The target was a cupin from Campylobacterota.

Target sequence: MSKSNLFDYTIPETDETFDTLLSHKNIKIVRIISSGDIDDKIYCQEEDEWVVILEGEAILFLNGEKRSLKKGDSCFIPAQTHHNILATKSGTMWLAVHIN

Starting minibinder sequence: NEELRRLLKELERLYKEASAEYERAKGEGAERALIQEMEHTIELNIIQIIVTEQTIQENEEAGHPNEDVTRAIAHKARQVIRRTRRTIRIARQ

Co-folded model of the target and the binder:
Amino acid sequence: MSKSNLFDYTIPETDETFDTLLSHKNIKIVRIISSGDIDDKIYCQEEDEWVVILEGEAILFLNGEKRSLKKGDSCFIPAQTHHNILATKSGTMWLAVHIN
Amino acid sequence: NEELRRLLKELERLYKEASAEYERAKGEGAERALIQEMEHTIELNIIQIIVTEQTIQENEEAGHPNEDVTRAIAHKARQVIRRTRRTIRIARQ
């Protein structure tokens, strides 16, 4: 309640957990926890998104290329850009900033 | 890279087969849900062809495989292959 800790989370059995940490004006900040067993989804969002990995690792398909992301790596995904998660390690935590 | 090349050949074969079934299903007026699933699966197959080719090229340029990346890409390729085969089977029913 009075304390928020990004690293205080539970790993879901499948797919991902999305927790909105802040929604203010045109900004939404979301913590995403990946299970390592993610459905084959191709995402395309209306918002610009800046995302960083704070735990774990992933391989992302964006702009015709795969990108290996590890702890501390970040990525900017423009609005209406198709992207796909090719692989994640169980317990991978992303911090996403959506800009509308 | 021998396993990645085998997977790439299978992905390419399945891409051609799935594309043909998609056009047939679309021409026959198949249900929207099936058409959408076929489109999704074909897109996954295209993505997997691209990334498998890229991984092979990167491994060759480095002179050795990146073991973790290669394993992850091969694993995903097998998942896409299984999904594509399933989608083709459903479309033929």

All structures, and all verdicts on whether a mutation strengthened, weakened or preserved binding, were computed rather than measured.

Round 1 mutated the binder's threonine 55 to aspartate, and predicted binding was reduced. In the starting design, which served as the template, Thr55 on helix 2 only grazed the target's Lys66. Aspartate might have been expected to pair with that lysine, but the variant could not be placed reliably on the target, so no contacts were available to explain the loss.

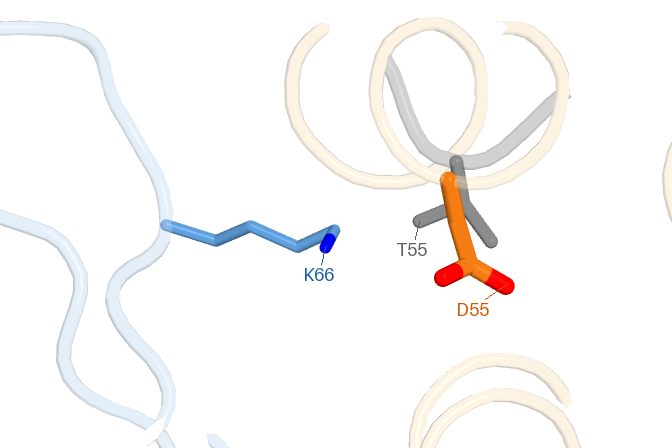
Threonine 55 to aspartate beside the target's Lys66, with the old side chain gray, the new one orange and the target residue blue. The close-ups each come from a single predicted structure, whose polar contacts are dashed; a bond that most other predictions lack is treated as absent in the text.

Round 2 combined valine 69 to tyrosine with arginine 83 to glutamate, both on helix 3, and was predicted to be very harmful. Val69 had lightly touched the target's Ile59, Lys66 and Ser68, while Arg83 had formed a salt bridge with its Asp40. No dependable complex emerged. Glutamate may have repelled Asp40, or tyrosine may have been too large, but the effects could not be separated.

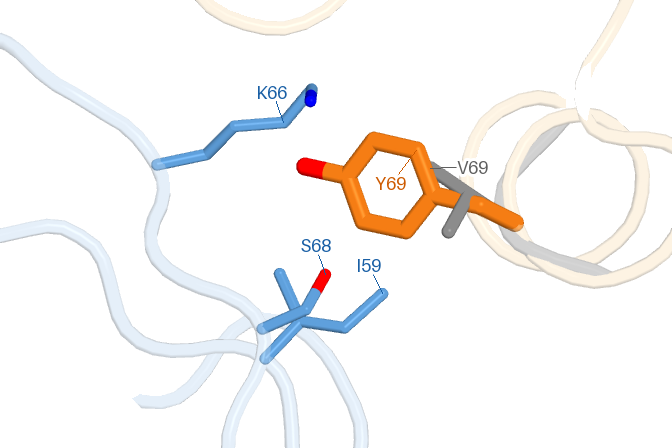
Valine 69 to tyrosine, overlaid on the template's pose, with target residues Ile59, Lys66 and Ser68.

In round 3, isoleucine 73 to glutamine greatly reduced predicted binding. Ile73, on helix 3, had rested against the target's Lys66, and the variant had no well-defined binding position. Lysine has a long hydrocarbon stem beneath its charge, and a polar amide was probably a poor substitute for a nonpolar neighbour there.

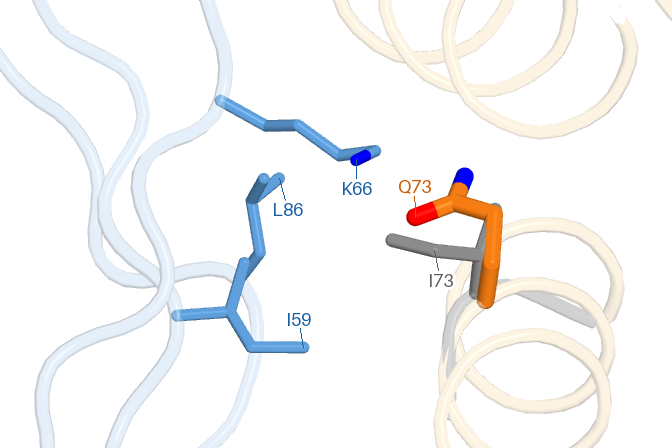
Isoleucine 73 to glutamine, superimposed on the template's pose, with target residues Ile59, Lys66 and Leu86.

Round 4 paired glutamine 48 to phenylalanine with isoleucine 73 to valine, and the variant underperformed badly in silico. Gln48, on helix 2, had just reached the target's Leu86, and Ile73 had lain against its Lys66. The new complex was too uncertain to interpret. Added bulk at 48 or shorter reach at 73 could each have been responsible.

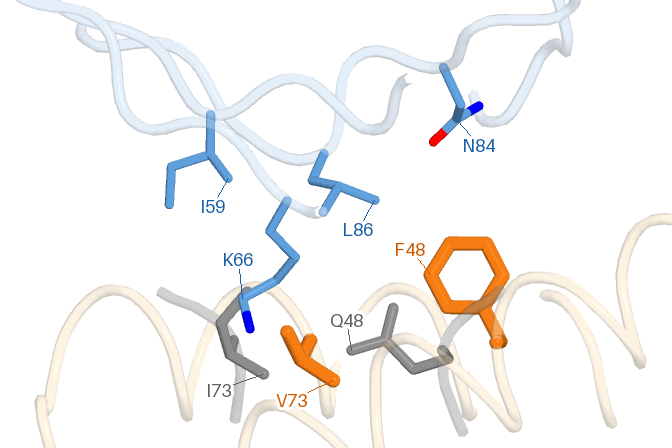
Glutamine 48 to phenylalanine and isoleucine 73 to valine, near target residues Ile59, Lys66, Asn84 and Leu86.

Round 5 changed threonine 55 to glutamate and alanine 72 to leucine, and predicted binding was sharply reduced. Thr55 had brushed the target's Lys66, and Ala72, on helix 3, its Ile59 and Ala87. The variant found no convincing placement. The result echoed the earlier acidic mutation at 55, although leucine could also have crowded a space that suited alanine.

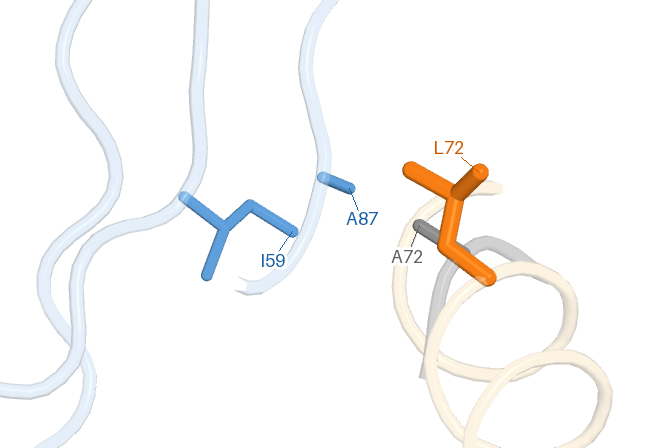
Alanine 72 to leucine, with the target's Ile59 and Ala87.

Round 6, asparagine 66 to aspartate, was predicted to be harmless. This binder position lay in a loop and made no lasting contact with the target in either form, which probably explained why the added charge mattered little. With nothing gained, the starting design remained the template.

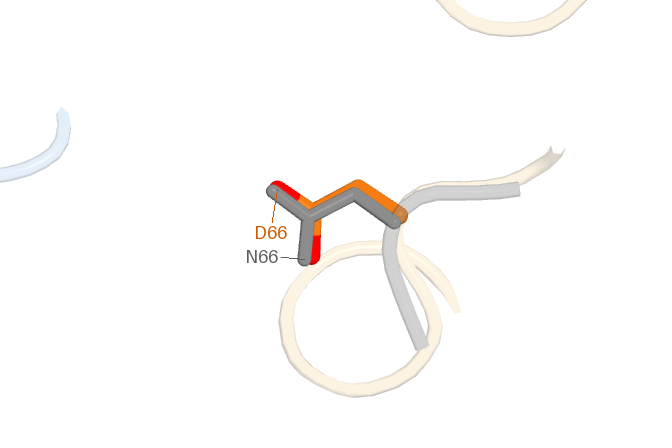
Asparagine 66 to aspartate, with no target residue near enough to be drawn.

In round 7, leucine 44 to phenylalanine was predicted to be harmful. Leu44, on helix 2, had sat against the target's loop residues Asp40 and Ile42, whereas the variant's position on the target was uncertain. Both side chains are hydrophobic, so the difference may have been one of shape, with branched leucine fitting the loop better than a flat ring.

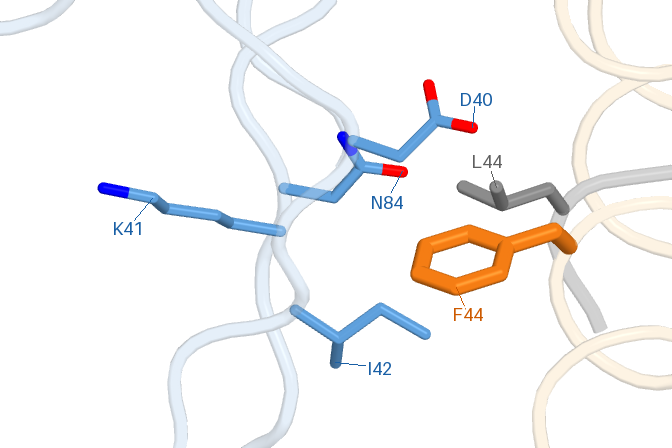
Leucine 44 to phenylalanine among target residues Asp40, Lys41, Ile42 and Asn84.

Round 8 mutated arginine 83 to histidine and left predicted binding unchanged. The salt bridge to the target's Asp40 became a hydrogen bond to the same residue, and the binder's Glu43 gained a hydrogen bond to the target's His82. A polar partner for Asp40 seemed sufficient here, even without a full positive charge. The template kept Arg83.

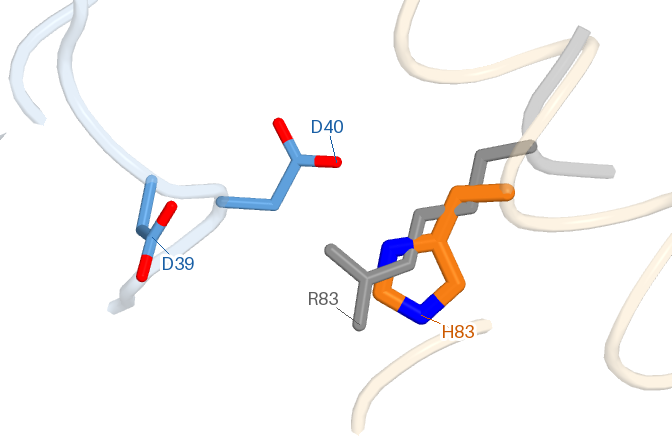
Arginine 83 to histidine, with the target's Asp39 and Asp40.

Round 9 changed aspartate 68 to tryptophan, and the variant outperformed the template in silico. Asp68, on helix 3, had made no persistent contact, but Trp68 spread across the target's Glu57, Ala58, Ile59, Thr88 and Lys89. The broad indole ring probably helped by covering strand surface that aspartate had left exposed. Elsewhere in the binder, Ile73 gained contact with the target's Ile59, and Gln54 settled against the target's Lys66 while losing a hydrogen bond to its Gly64 backbone. This variant became the template.

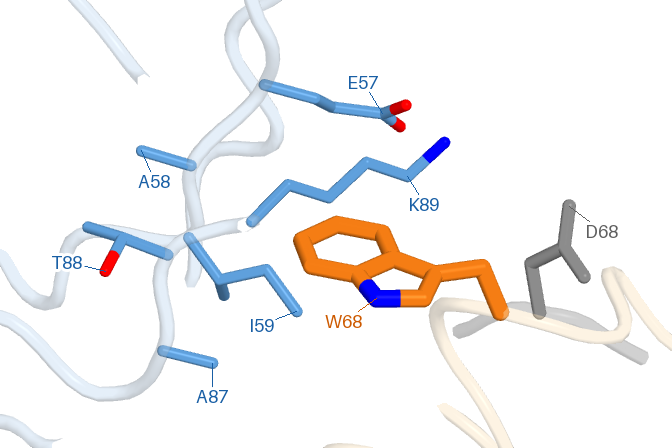
Aspartate 68 to tryptophan, with target residues Glu57, Ala58, Ile59, Ala87, Thr88 and Lys89.

In round 10, lysine 76 to threonine reduced predicted binding. Lys76, on helix 3, had formed a salt bridge with the target's Asp40. Thr76 instead hydrogen-bonded to the backbone of the target's Leu86, and the binder's Arg83 lost its own bridge to Asp40. The new bond apparently could not compensate for leaving that acid without its positive partners.

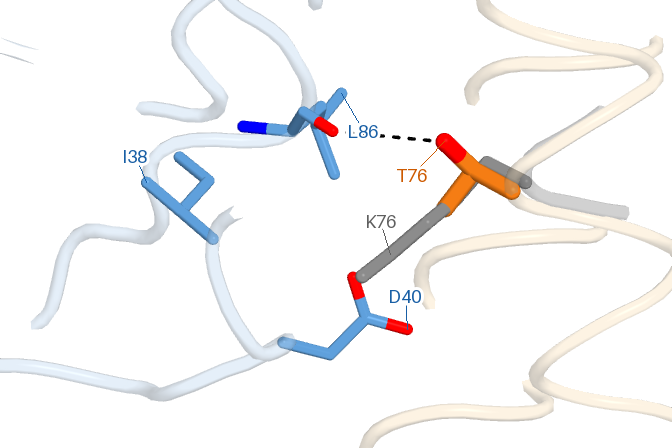
Lysine 76 to threonine near the target's Ile38, Asp40 and Leu86.

Round 11 combined valine 69 to isoleucine with lysine 76 to arginine and was predicted to be helpful. Ile69 touched the target's Ile59, as valine had. Arg76 exchanged the salt bridge for hydrogen bonds to the target's Asn84 and to the backbone of its Ile38, Asp39, Ile85 and Leu86, while lying against Asp40 and Leu86. The binder's Glu43 also gained a hydrogen bond to the target's His82. Arginine can donate hydrogen bonds in several directions at once, which suits a cluster of backbone carbonyls, but neither mutation was tested alone. Both entered the template.

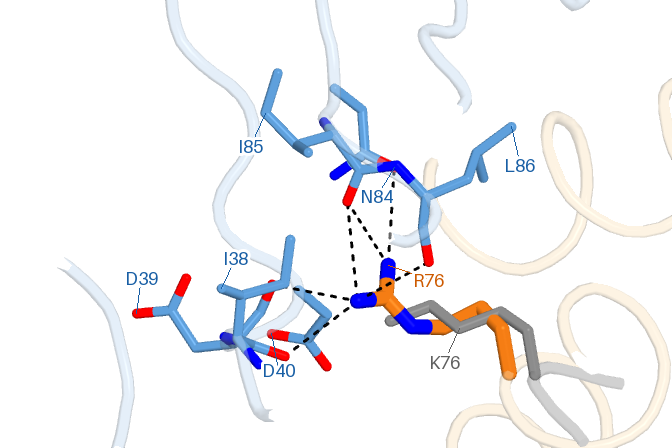
Lysine 76 to arginine, with target residues Ile38, Asp39, Asp40, Asn84, Ile85 and Leu86.

Round 12 mutated valine 51 to alanine, and predicted binding was improved. Val51, on helix 2, had contacted the target's Phe61, Lys66 and Leu86, of which Ala51 retained only Lys66. The binder's Arg76 also lost its hydrogen bonds to the target's Asn84 and Leu86 backbone. These losses did not explain the gain. Alanine favours helices more than valine does, and its small size may have eased the fit. Ala51 was carried forward.

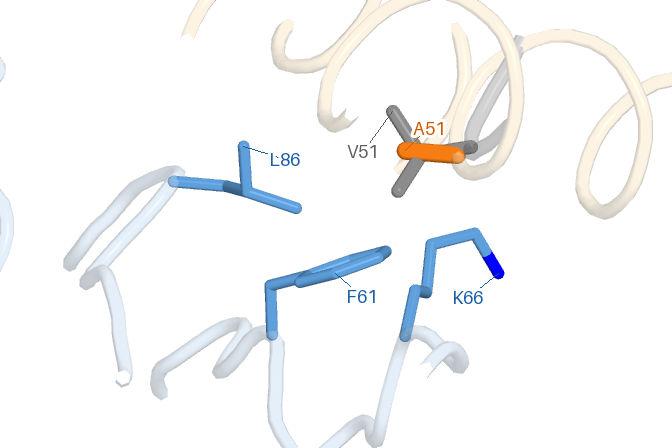
Valine 51 to alanine, facing the target's Phe61, Lys66 and Leu86.

Round 13, alanine 51 to glutamate, was predicted to be severely harmful. Ala51 had sat against the target's Lys66, and with glutamate no trustworthy arrangement of the two proteins was found. Any attraction to the lysine was probably outweighed by forcing a longer, charged side chain beside the target's hydrophobic Phe61 and Leu86.

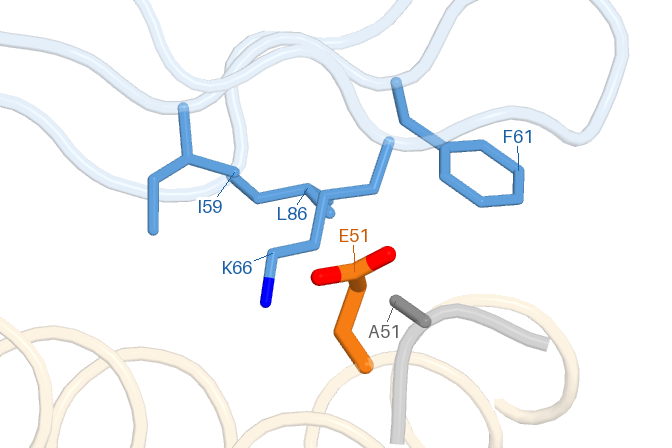
Alanine 51 to glutamate, with target residues Ile59, Phe61, Lys66 and Leu86.

In round 14, glutamate 43 to glutamine matched the template in silico. Gln43, on helix 2, kept the contact with the target's Ile42 but lost the hydrogen bond to its His82, while the binder's His40 gained one to the target's Asp40. Either the His82 bond contributed little or the new bond offset it. The template retained Glu43.

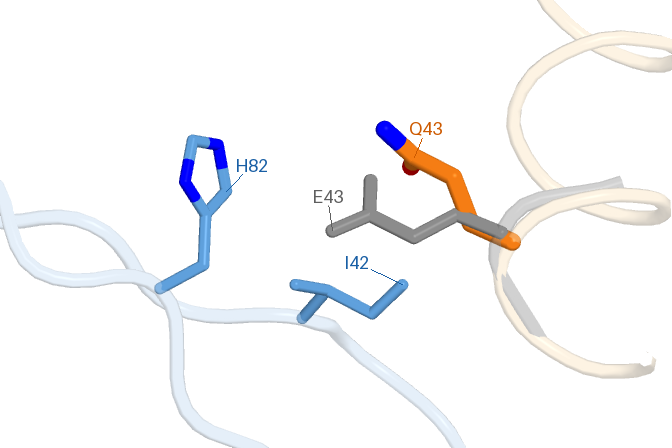
Glutamate 43 to glutamine beside the target's Ile42 and His82.

Round 15 changed glutamate 43 to asparagine and leucine 44 to phenylalanine, greatly reducing predicted binding. Asn43 still touched the target's Ile42 but no longer bonded to its His82. Phe44 reached the target's Lys41 as well as Asp40 and Ile42. However, the binder's His40 came away from Ile42, and its Arg76 traded hydrogen bonds to the target's Ile38 and Asp39 backbone for a salt bridge with Asp40. Together the mutations seemed to disturb the fit along this loop, consistent with the earlier result for phenylalanine alone.

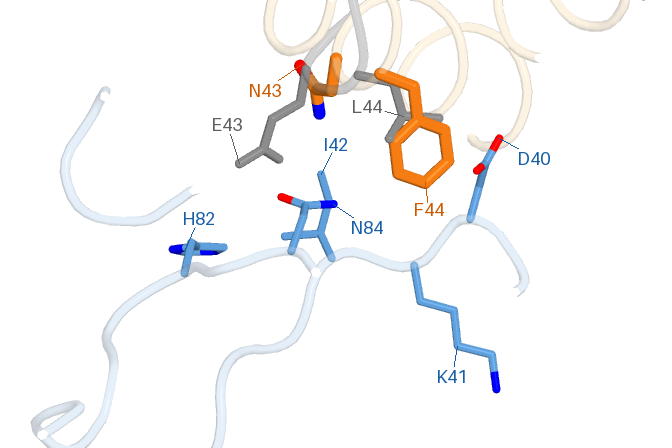
Leucine 44 to phenylalanine and glutamate 43 to asparagine, with target residues Asp40, Lys41, Ile42, His82 and Asn84.

Round 16 mutated histidine 40 to glutamine, and the variant underperformed in silico. His40, on helix 2, had leaned on the target's Ile42, which Gln40 scarcely reached. The binder's Arg76 regained its hydrogen bond to the target's Leu86 backbone, but this apparently did not make up for losing the ring's cover over Ile42.

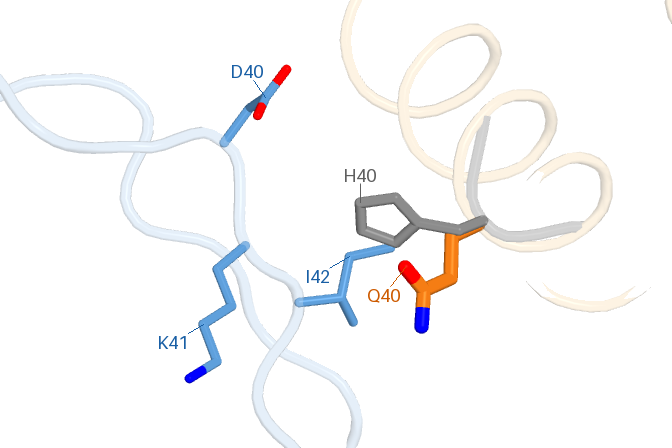
Histidine 40 to glutamine near the target's Asp40, Lys41 and Ile42.

Round 17 paired leucine 44 to lysine with arginine 76 to histidine and was predicted to be very harmful. Lys44 formed a salt bridge and a backbone hydrogen bond with the target's Asp40 but gave up contact with its Ile42. His76 also bonded to Asp40 and stayed against the target's Leu86, yet lacked arginine's bonds to the Ile38, Asp39 and Ile85 backbone. The binder's Glu43 and Arg83 lost their links to the target's His82 and Asp40, respectively. Concentrating bonds on Asp40 seemed a poor exchange for the wider network, though neither mutation could be blamed alone.

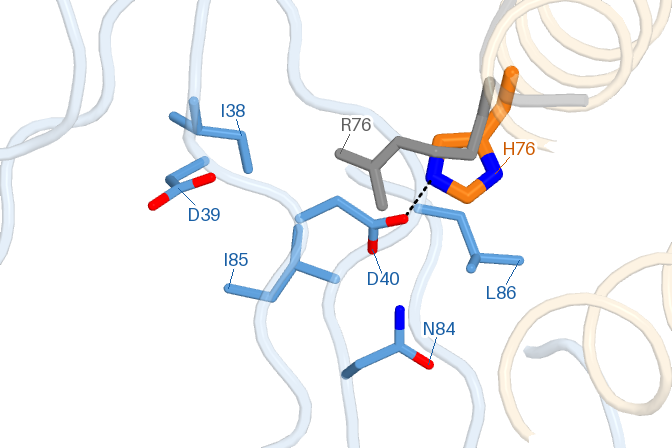
Arginine 76 to histidine, with target residues Ile38, Asp39, Asp40, Asn84, Ile85 and Leu86.

In round 18, isoleucine 50 to histidine together with alanine 51 to leucine underperformed by a wide margin in silico. These helix 2 neighbours had contacted the target's Phe61 and Lys66, respectively, and the variant gave no reliable complex. Histidine may have been too polar for Phe61, and leucine may have overfilled a position where alanine had already done better than valine.

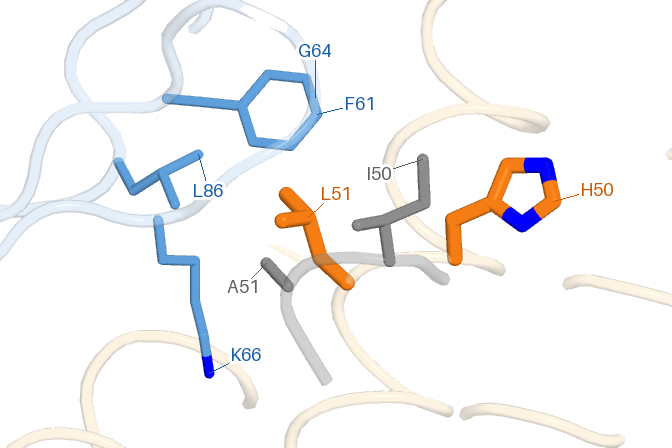
Alanine 51 to leucine and isoleucine 50 to histidine, with target residues Phe61, Gly64, Lys66 and Leu86.

Round 19 changed glutamine 54 to serine, and predicted binding was essentially unchanged. Gln54, on helix 2, had lain along the target's Lys66 and hydrogen-bonded to its backbone, whereas the shorter Ser54 made only glancing contact. Those interactions therefore appeared dispensable. The template kept Gln54.

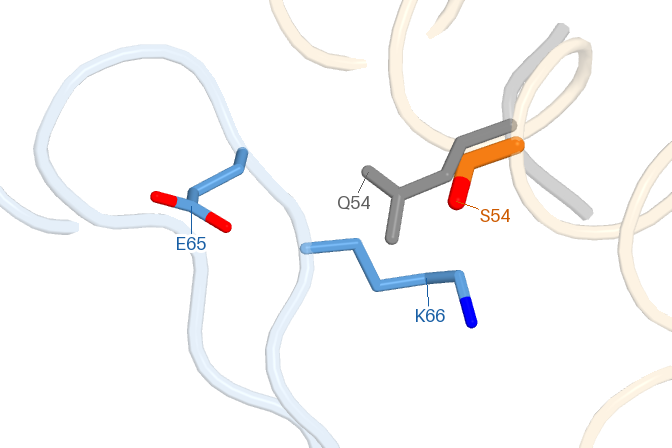
Glutamine 54 to serine beside the target's Glu65 and Lys66.

The best design was the template established in round 12, carrying valine 51 to alanine, aspartate 68 to tryptophan, valine 69 to isoleucine and lysine 76 to arginine. It far outperformed the starting design in silico, and its interface was predicted with confidence.

Final sequence: NEELRRLLKELERLYKEASAEYERAKGEGAERALIQEMEHTIELNIIQIIATEQTIQENEEAGHPNEWITRAIAHRARQVIRRTRRTIRIARQ

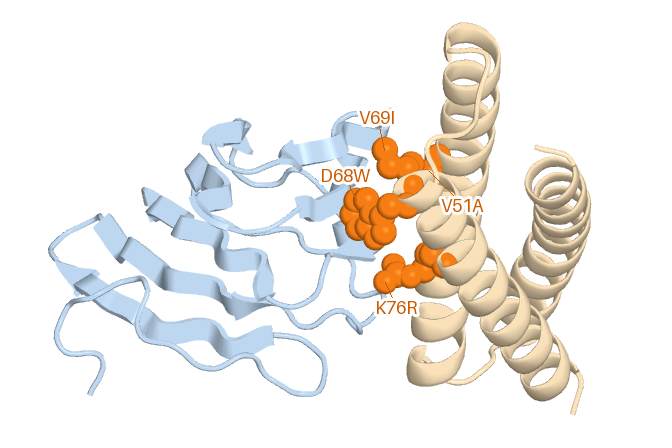
The whole final complex, with the target pale blue, the binder pale orange and the side chains that differ from the start as orange spheres.

The predictions favoured a binder that covered the target's Ile42, Ile59, Phe61, Leu86 and the stem of Lys66 with closely fitted side chains. On binder helix 2, that meant histidine at 40 and leucine at 44 against the target's Ile42, isoleucines at 47 and 50 against its Phe61, and a small alanine at 51. Ile47 was never varied, and Ile50 never alone. On helix 3, the predictions favoured a broad aromatic at 68, isoleucines at 69 and 73, and a long, positive side chain at 76, where arginine reached the target's backbone at Ile38, Asp39 and Ile85. Either arginine or histidine at binder position 83 served as a partner for the target's Asp40. The binder also tolerated glutamine at 43, serine at 54 and aspartate at 66.

The binder changes to avoid, by these predictions, were acids at 51 or 55 despite the nearby target lysine, glutamine at 40 or 73, phenylalanine at 44 and a short side chain at 76. Bulkier residues at 48, 51 and 72, tyrosine at 69 and an acid at 83 were suspect too, though these were seen only in paired mutations.